The target was a DUF4258 domain-containing protein from a Candidatus Bathyarchaeota archaeon. Its binding site spanned several strands, with neighbouring loops and helices, and the binder was an antibody Fv.

Target sequence: MIKYSIHARDKLKLLSEFSIDESIVEKSLIEPNEVYYDSLLSSPIAVKKLNEDAGVIIAFVKEDKDIKVLTIYYTTKLNKVVDAKIRSGRWIKVG

Starting binder: VH: QVQLQESGPGLVKPSETLSLTCTVSGGSISSSGSNVGWIRQPPGKGLEWIGSIFGNGNTDYNPSLKSRVTISVDTSKNQFSLKMNSMTAADTAVYYCARNLETVDRRGRRITYIVFGYWGQGTLVTVSS VL: QSALTQPPSVSGAPGQRVAISCTGSSADFRSYFTPHWYQQLPRTAPKLLIYGSSNRPSGVPDRFSGSQSGTSASLVITGLQPEDEADYFCQSLLFLSMEEVFGTGTKVTVL

The predicted pose of the binder on its target:
Amino acid sequence: MIKYSIHARDKLKLLSEFSIDESIVEKSLIEPNEVYYDSLLSSPIAVKKLNEDAGVIIAFVKEDKDIKVLTIYYTTKLNKVVDAKIRSGRWIKVG
Amino acid sequence: QVQLQESGPGLVKPSETLSLTCTVSGGSISSSGSNVGWIRQPPGKGLEWIGSIFGNGNTDYNPSLKSRVTISVDTSKNQFSLKMNSMTAADTAVYYCARNLETVDRRGRRITYIVFGYWGQGTLVTVSS
Amino acid sequence: QSALTQPPSVSGAPGQRVAISCTGSSADFRSYFTPHWYQQLPRTAPKLLIYGSSNRPSGVPDRFSGSQSGTSASLVITGLQPEDEADYFCQSLLFLSMEEVFGTGTKVTVL
């Protein structure tokens, strides 16, 4: 079961103007394009490409049998954001 | 060159607690991206992941073992520890520690991978009544 | 039973090609499947052979190659050598739970 933190629900509300909803978050967790571990948040990261330049970044944790989404980030500069996280050493490649 | 060495008792009595230490040399484990796993192999059998820990202390455990396993890190000693309670004969195995791989890609980025890139030689733990 | 299944054994003559399969269920690996491969020579620790499906660490000969399709992976050894006689394990992460899973293992015999 997928749960959302209060912060993540607030993010979804703001992101509705970009058509980012729970369905897209679920698809991003089930079929991500790239996966990382965020060493600052201590959480796995799912990255989903929406088009050539834009995508969503989802931080989540496992809670028993559930998955809790901690935050959702949308960007039109996905490659630049991902590259910065890798270069800083913050994101570890899962695969 | 990164090297890992397991240390601890080779013989444990049933119902007692196993305590093992993994000492890492040739590289620091204080970075938040450092990841160490504990893996065991019963004689003549396959590999079983026990759990992993990051340099910041965050842990992930094999669900079948989670209730009796604790993994910890002491970054000042470049050491990781495994404690496993309630040992039985079924826990007899070679115990390994292993550390993540770090590479440099074509763009000059230092990439840390969650994969067991460097292994200790292993230590046999026998649980004998 | 392991979530990653391998044949118990494969064999080949020196110079031949052998392939080792590693199969995961869609239920376990649909979200992400990133196979790694380890070689374990007799009475030694495993050694990383392939990571991220197809990448070779420094020092691993190019006669070892890895690939994947869906939730299945393959390790191929071309030009089989006597020193390739070992156990081979695949391994992948269950991404949503951060649980590491090793395959059942395959013994390669050089004839």

Numbering is sequential along each chain. All structures and binding outcomes here were computed, not measured.

## Mutant 1

The first replacements were heavy-chain S32T+F54V+R107W. S32 had hydrogen-bonded to target S39, F54 had rested on target Y37 and I92, and R107 had formed a salt bridge with target D83, close to the like-charged R87.

Predicted affinity stayed about the same, and the starting design remained the running best. V54 kept only Y37, while T32 and W107 merely grazed the target, so the lost contacts seemed dispensable.

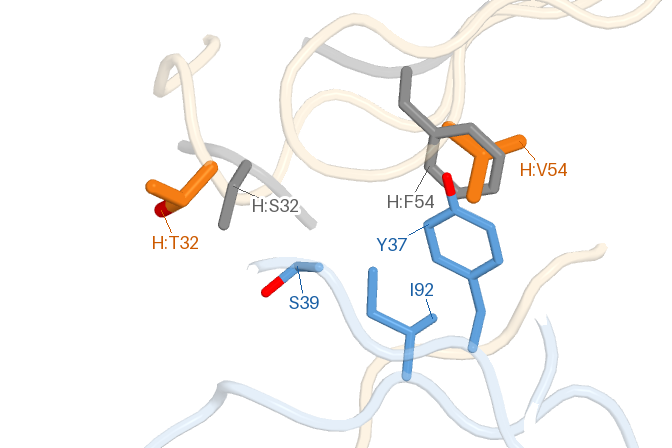
Heavy-chain F54V and S32T near target Y37, S39 and I92, with old side chains gray, new ones orange and target residues blue. The close-ups each come from a single predicted structure, whose polar contacts are dashed; the discussion ignores those that don't recur across predictions.

## Mutant 2

Heavy-chain N58G removed an amide that had hydrogen-bonded to target Y37 and leaned on S42.

The computed verdict was an equivalent binder, which was set aside. Glycine scarcely reached Y37, suggesting that the amide contributed little here.

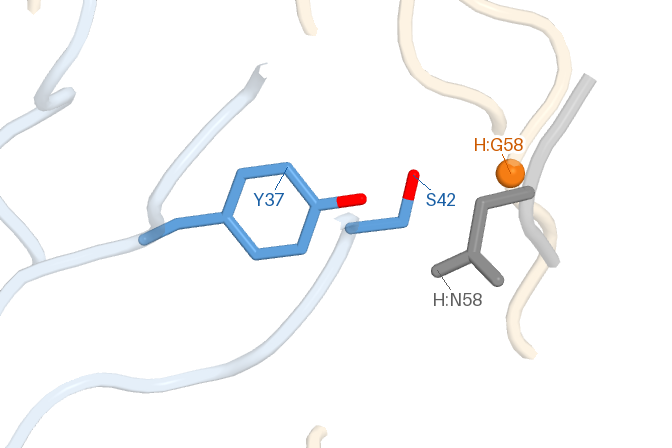
Heavy-chain N58G beside target Y37 and S42.

## Mutant 3

Next came heavy-chain N56D+R110K. N56 had hydrogen-bonded to target S42 and the S39 backbone, while R110 had only brushed target I86.

Grafting these on improved the predicted grip, giving a new running best. D56 hydrogen-bonded to Y37 and S42, whose hydroxyls suit a carboxylate. Since K110 remained peripheral, D56 was the likelier cause, though it was not tested alone.

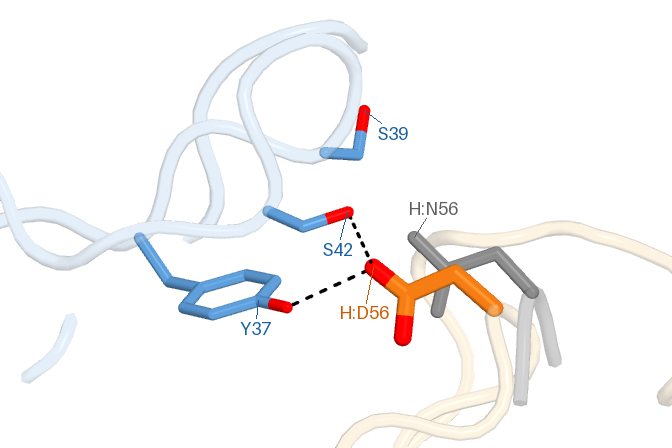
Heavy-chain N56D among target Y37, S39 and S42.

## Mutant 4

Heavy-chain R109N replaced a CDR-H3 arginine that had formed a salt bridge with target D83 and lain along I86 and R87.

Introducing it lowered predicted affinity, so arginine stayed. N109 touched only R87, presumably lacking both the charge to pair with D83 and the length to cover I86.

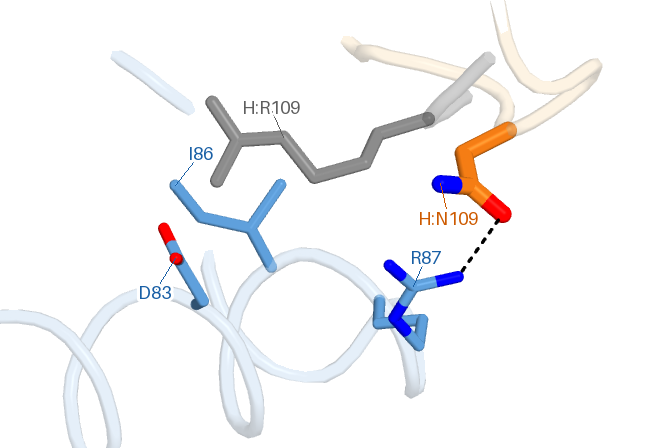
Heavy-chain R109N beside target D83, I86 and R87.

## Mutant 5

This mutant combined heavy-chain F54L+R109M with light-chain S97W. F54 had contacted target Y37 and I92, R109 the D83 helix, and S97 target K62.

Following these replacements, modelled binding was weaker, and they were dropped. L54 lost I92, and W97 spread over target K62, K65, D66 and I67. M109 retained the packing but not the salt bridge, again suggesting that charge mattered, although the other replacements may have contributed.

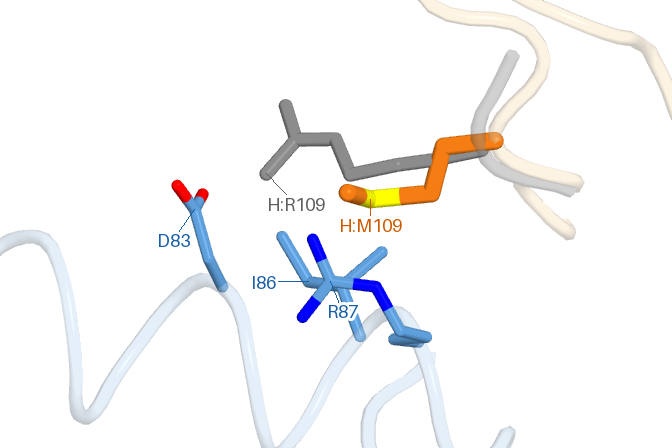
Heavy-chain R109M beside target D83, I86 and R87.

## Mutant 6

Heavy-chain I114A was paired with light-chain L96R. I114 had covered target I92 and V94 and made a backbone hydrogen bond with K93. L96 had nestled against target F60 and I67.

Per the model, affinity fell sharply, and neither was kept. A114 held the backbone bond but lost I92. R96 left F60 and I67, making a backbone hydrogen bond to target K62. Reduced hydrophobic contact at either position could explain the fall.

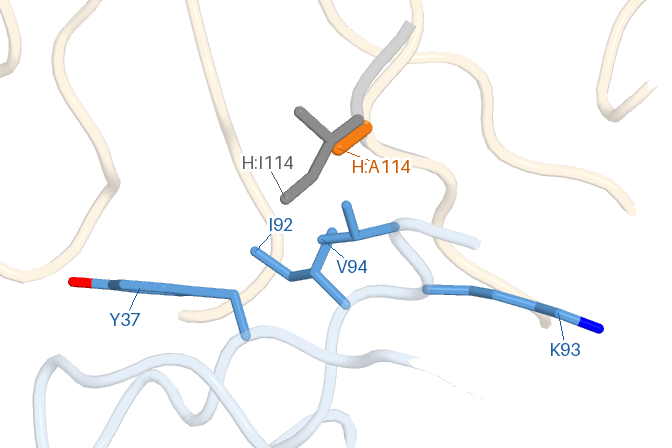
Heavy-chain I114A near target Y37, I92, K93 and V94.

## Mutant 7

Heavy-chain G33N added a side chain where glycine had skimmed target S39 and I92.

Predicted affinity was essentially unchanged, and glycine stayed. N33 touched I92 and hydrogen-bonded to the target G89 backbone, perhaps only replacing bonds to water.

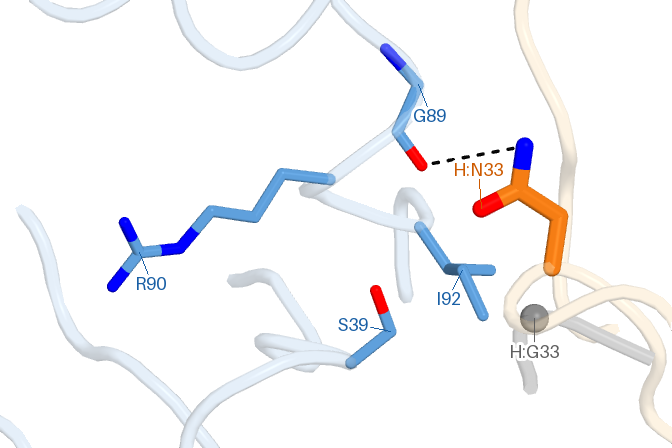
Heavy-chain G33N near target S39, G89, R90 and I92.

## Mutant 8

In light-chain S31N+L93V+L96I, S31 had touched target I30 and hydrogen-bonded to its backbone, L93 had contacted target V94, and L96 target F60 and I67.

The model's verdict was a comparable binder, which was not adopted. N31 lost the hydrogen bond, but V93 still met V94, and I96 kept F60 and I67 while adding K62. These conservative hydrophobic swaps apparently preserved the packing.

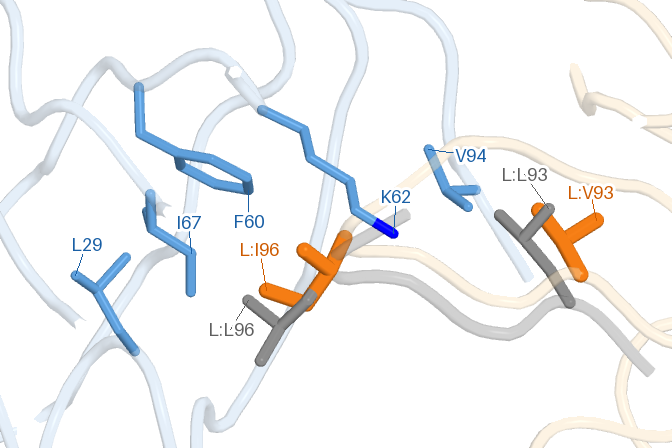
Light-chain L96I and L93V near target L29, F60, K62, I67 and V94.

## Mutant 9

Heavy-chain G33S+I114Y came with light-chain L96V. G33 had lain at the edge of target S39 and I92, I114 along I92 to V94, and L96 against F60 and I67.

Grafting them on greatly loosened the predicted grip, and they were discarded. S33 touched I92, and Y114 added target Y37, but heavy-chain D56 lost its hydrogen bond to that residue. V96 reached only K62. Crowding by tyrosine, the shorter reach of valine, or both may have been responsible.

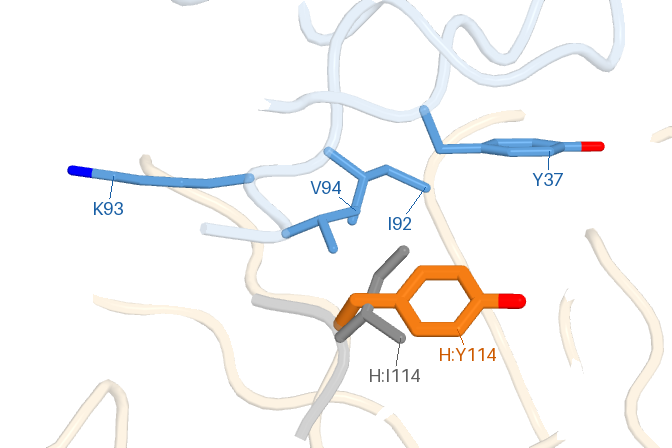
Heavy-chain I114Y near target Y37, I92, K93 and V94.

## Mutant 10

Light-chain L93Y put an aromatic ring where leucine had contacted target V94.

Introducing it reduced computed affinity, so leucine stayed. Y93 still met V94, leaving the loss unexplained by contacts. Since valine had been tolerated, the ring may have been too bulky.

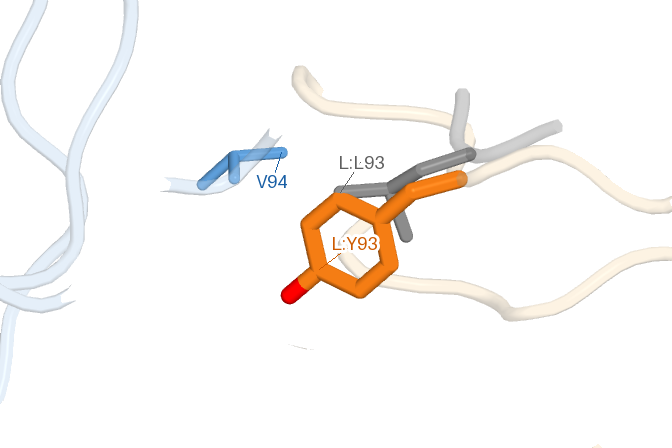
Light-chain L93Y beside target V94.

## Mutant 11

Heavy-chain S32V was joined by light-chain S97N. S32 now only grazed target S39, and S97 rested on target K62.

Afterwards, predicted binding was about as strong as before, and the running best stood. V32 remained marginal, and N97 added a backbone hydrogen bond to K62 without evident benefit.

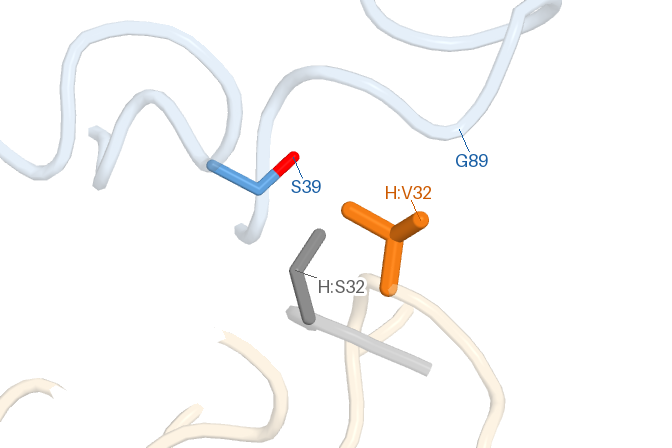
Heavy-chain S32V near target S39 and G89.

## Mutant 12

This mutant carried heavy-chain K110P and light-chain F95Y+M98F. K110 had brushed target I86, F95 had contacted target V35, P44, A46, F60 and V94, and M98 only P44.

Per the model, affinity rose, and this became the running best. Y95 hydrogen-bonded to the target L29 backbone and lay against P32, V35 and F60. F98 covered Y37, P44 and V94, a surface suited to an aromatic ring, while P110 stayed peripheral. Better CDR-L3 packing was a plausible cause, but no replacement was isolated.

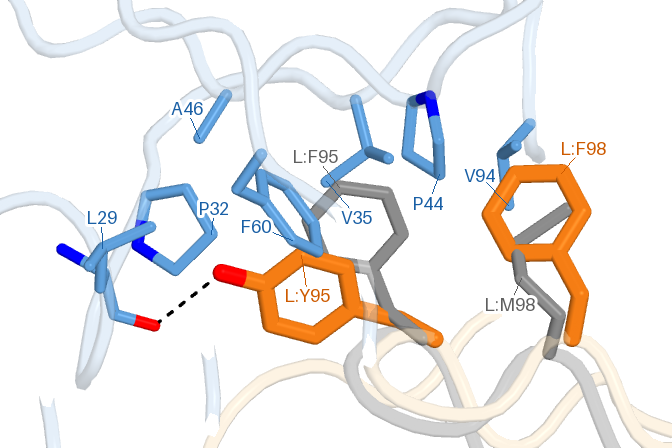
Light-chain F95Y and M98F among target L29, P32, V35, P44, A46, F60 and V94.

## Mutant 13

Light-chain L96Q+F98S placed polar residues where L96 had met target F60 and I67, and F98 target Y37, P44 and V94.

Predicted affinity weakened greatly, and the pair was rejected. The model could not place this binder reliably, so its contacts were unknown. Removing hydrophobic cover from both patches was a likely reason.

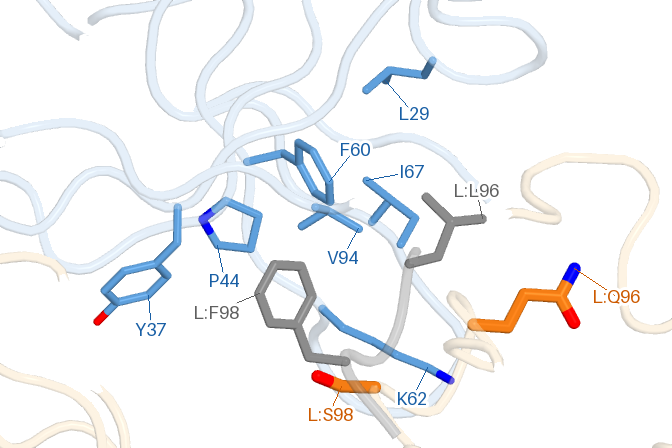
Light-chain F98S and L96Q, laid onto the earlier design's pose, near target L29, Y37, P44, F60, K62, I67 and V94.

## Mutant 14

In light-chain T34V+Y95Q, T34 had touched target G95, while Y95 had hydrogen-bonded to the target L29 backbone and contacted P32, V35 and F60.

The computed verdict was an equivalent binder, and it went no further. V34 kept target G95, and Q95 kept V35 while hydrogen-bonding to the I30 backbone. A ring thus seemed optional at light-chain position 95.

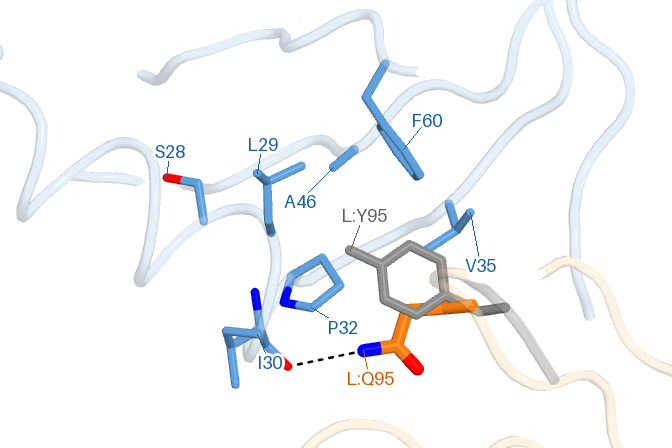
Light-chain Y95Q among target S28, L29, I30, P32, V35, A46 and F60.

## Mutant 15

Heavy-chain D60Y changed a CDR-H2 residue with no lasting target contact.

Grafting it on tightened the predicted grip, making it the running best. Y60 only skimmed target Y37 and P44, too little to explain the gain. The effect may have been indirect, since heavy-chain N58 gained a hydrogen bond to the target S42 backbone, heavy-chain I114 gained contact with K93, and light-chain F98 reached V35.

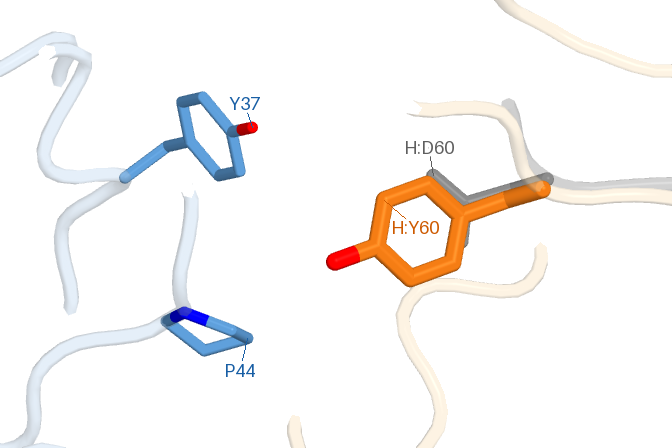
Heavy-chain D60Y near target Y37 and P44.

## Mutant 16

Heavy-chain D56Y was combined with light-chain S31K+G52N. D56 had hydrogen-bonded to target Y37 and S42, S31 to the target I30 backbone, and G52 had grazed target G95.

Introducing them left predicted affinity about level, so none was retained. Y56 touched S39, K31 touched E31, and N52 hydrogen-bonded to the G95 backbone. Either gains offset losses, or the aspartate's bonds were not essential.

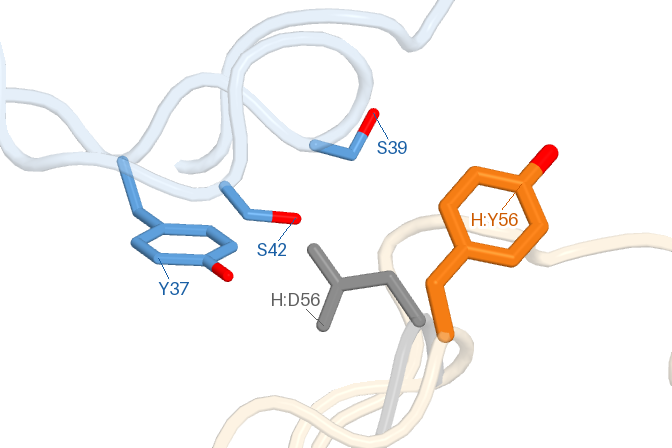
Heavy-chain D56Y among target Y37, S39 and S42.

## Mutant 17

In heavy-chain N58D+Y113G, N58 had hydrogen-bonded to target Y37 and the S42 backbone, and Y113 had rested on target K93 and G95.

Following these replacements, modelled binding was far weaker, with no reliable placement, and both were dropped. As N58G had been tolerated earlier, losing the amide seemed an insufficient explanation. A new charge close to heavy-chain D56, or a looser CDR-H3 without its tyrosine, could have been the cause.

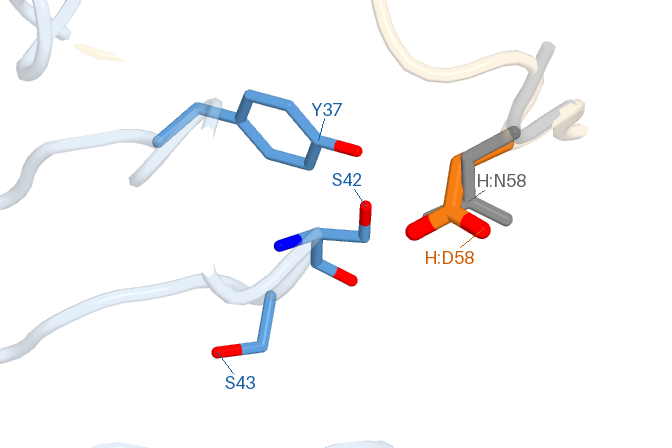
Heavy-chain N58D, laid onto the earlier design's pose, near target Y37, S42 and S43.

## The overall best

Mutant 15 was best overall, carrying heavy-chain N56D+D60Y+R110P and light-chain F95Y+M98F. Its predicted binding was far better than the starting design's, with a confidently modelled interface.

Final binder: VH: QVQLQESGPGLVKPSETLSLTCTVSGGSISSSGSNVGWIRQPPGKGLEWIGSIFGDGNTYYNPSLKSRVTISVDTSKNQFSLKMNSMTAADTAVYYCARNLETVDRRGRPITYIVFGYWGQGTLVTVSS VL: QSALTQPPSVSGAPGQRVAISCTGSSADFRSYFTPHWYQQLPRTAPKLLIYGSSNRPSGVPDRFSGSQSGTSASLVITGLQPEDEADYFCQSLLYLSFEEVFGTGTKVTVL

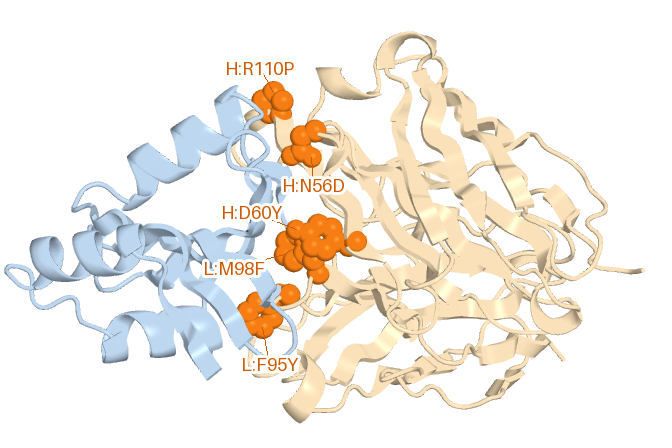
The final complex, with the target pale blue, the binder pale orange and side chains differing from the start as orange spheres.

## What the target wanted

In CDR-H3, the predictions favored arginine at heavy-chain 109, paired with target D83. They also favored retaining heavy-chain T112, Y113 and I114 along target I92 to G95, where T112 and I114 made backbone hydrogen bonds with K93. In CDR-H2, the favored arrangement set heavy-chain D56 and N58 against target Y37 and S42, though neither appeared essential, with tyrosine at 60.

On the light chain, the predictions favored leucine or isoleucine at 96 against target F60 and I67, phenylalanine at 98 over V35, Y37, P44 and V94, and a compact aliphatic residue at 93. Tyrosine or glutamine served at 95, bonding to the target backbone.

The clearest things to avoid were the neutral asparagine at heavy-chain 109 and tyrosine at light-chain 93. The largest predicted losses came from combinations that shortened light-chain 96 or made it polar, or that altered heavy-chain 113 or 114, so individual blame remained uncertain.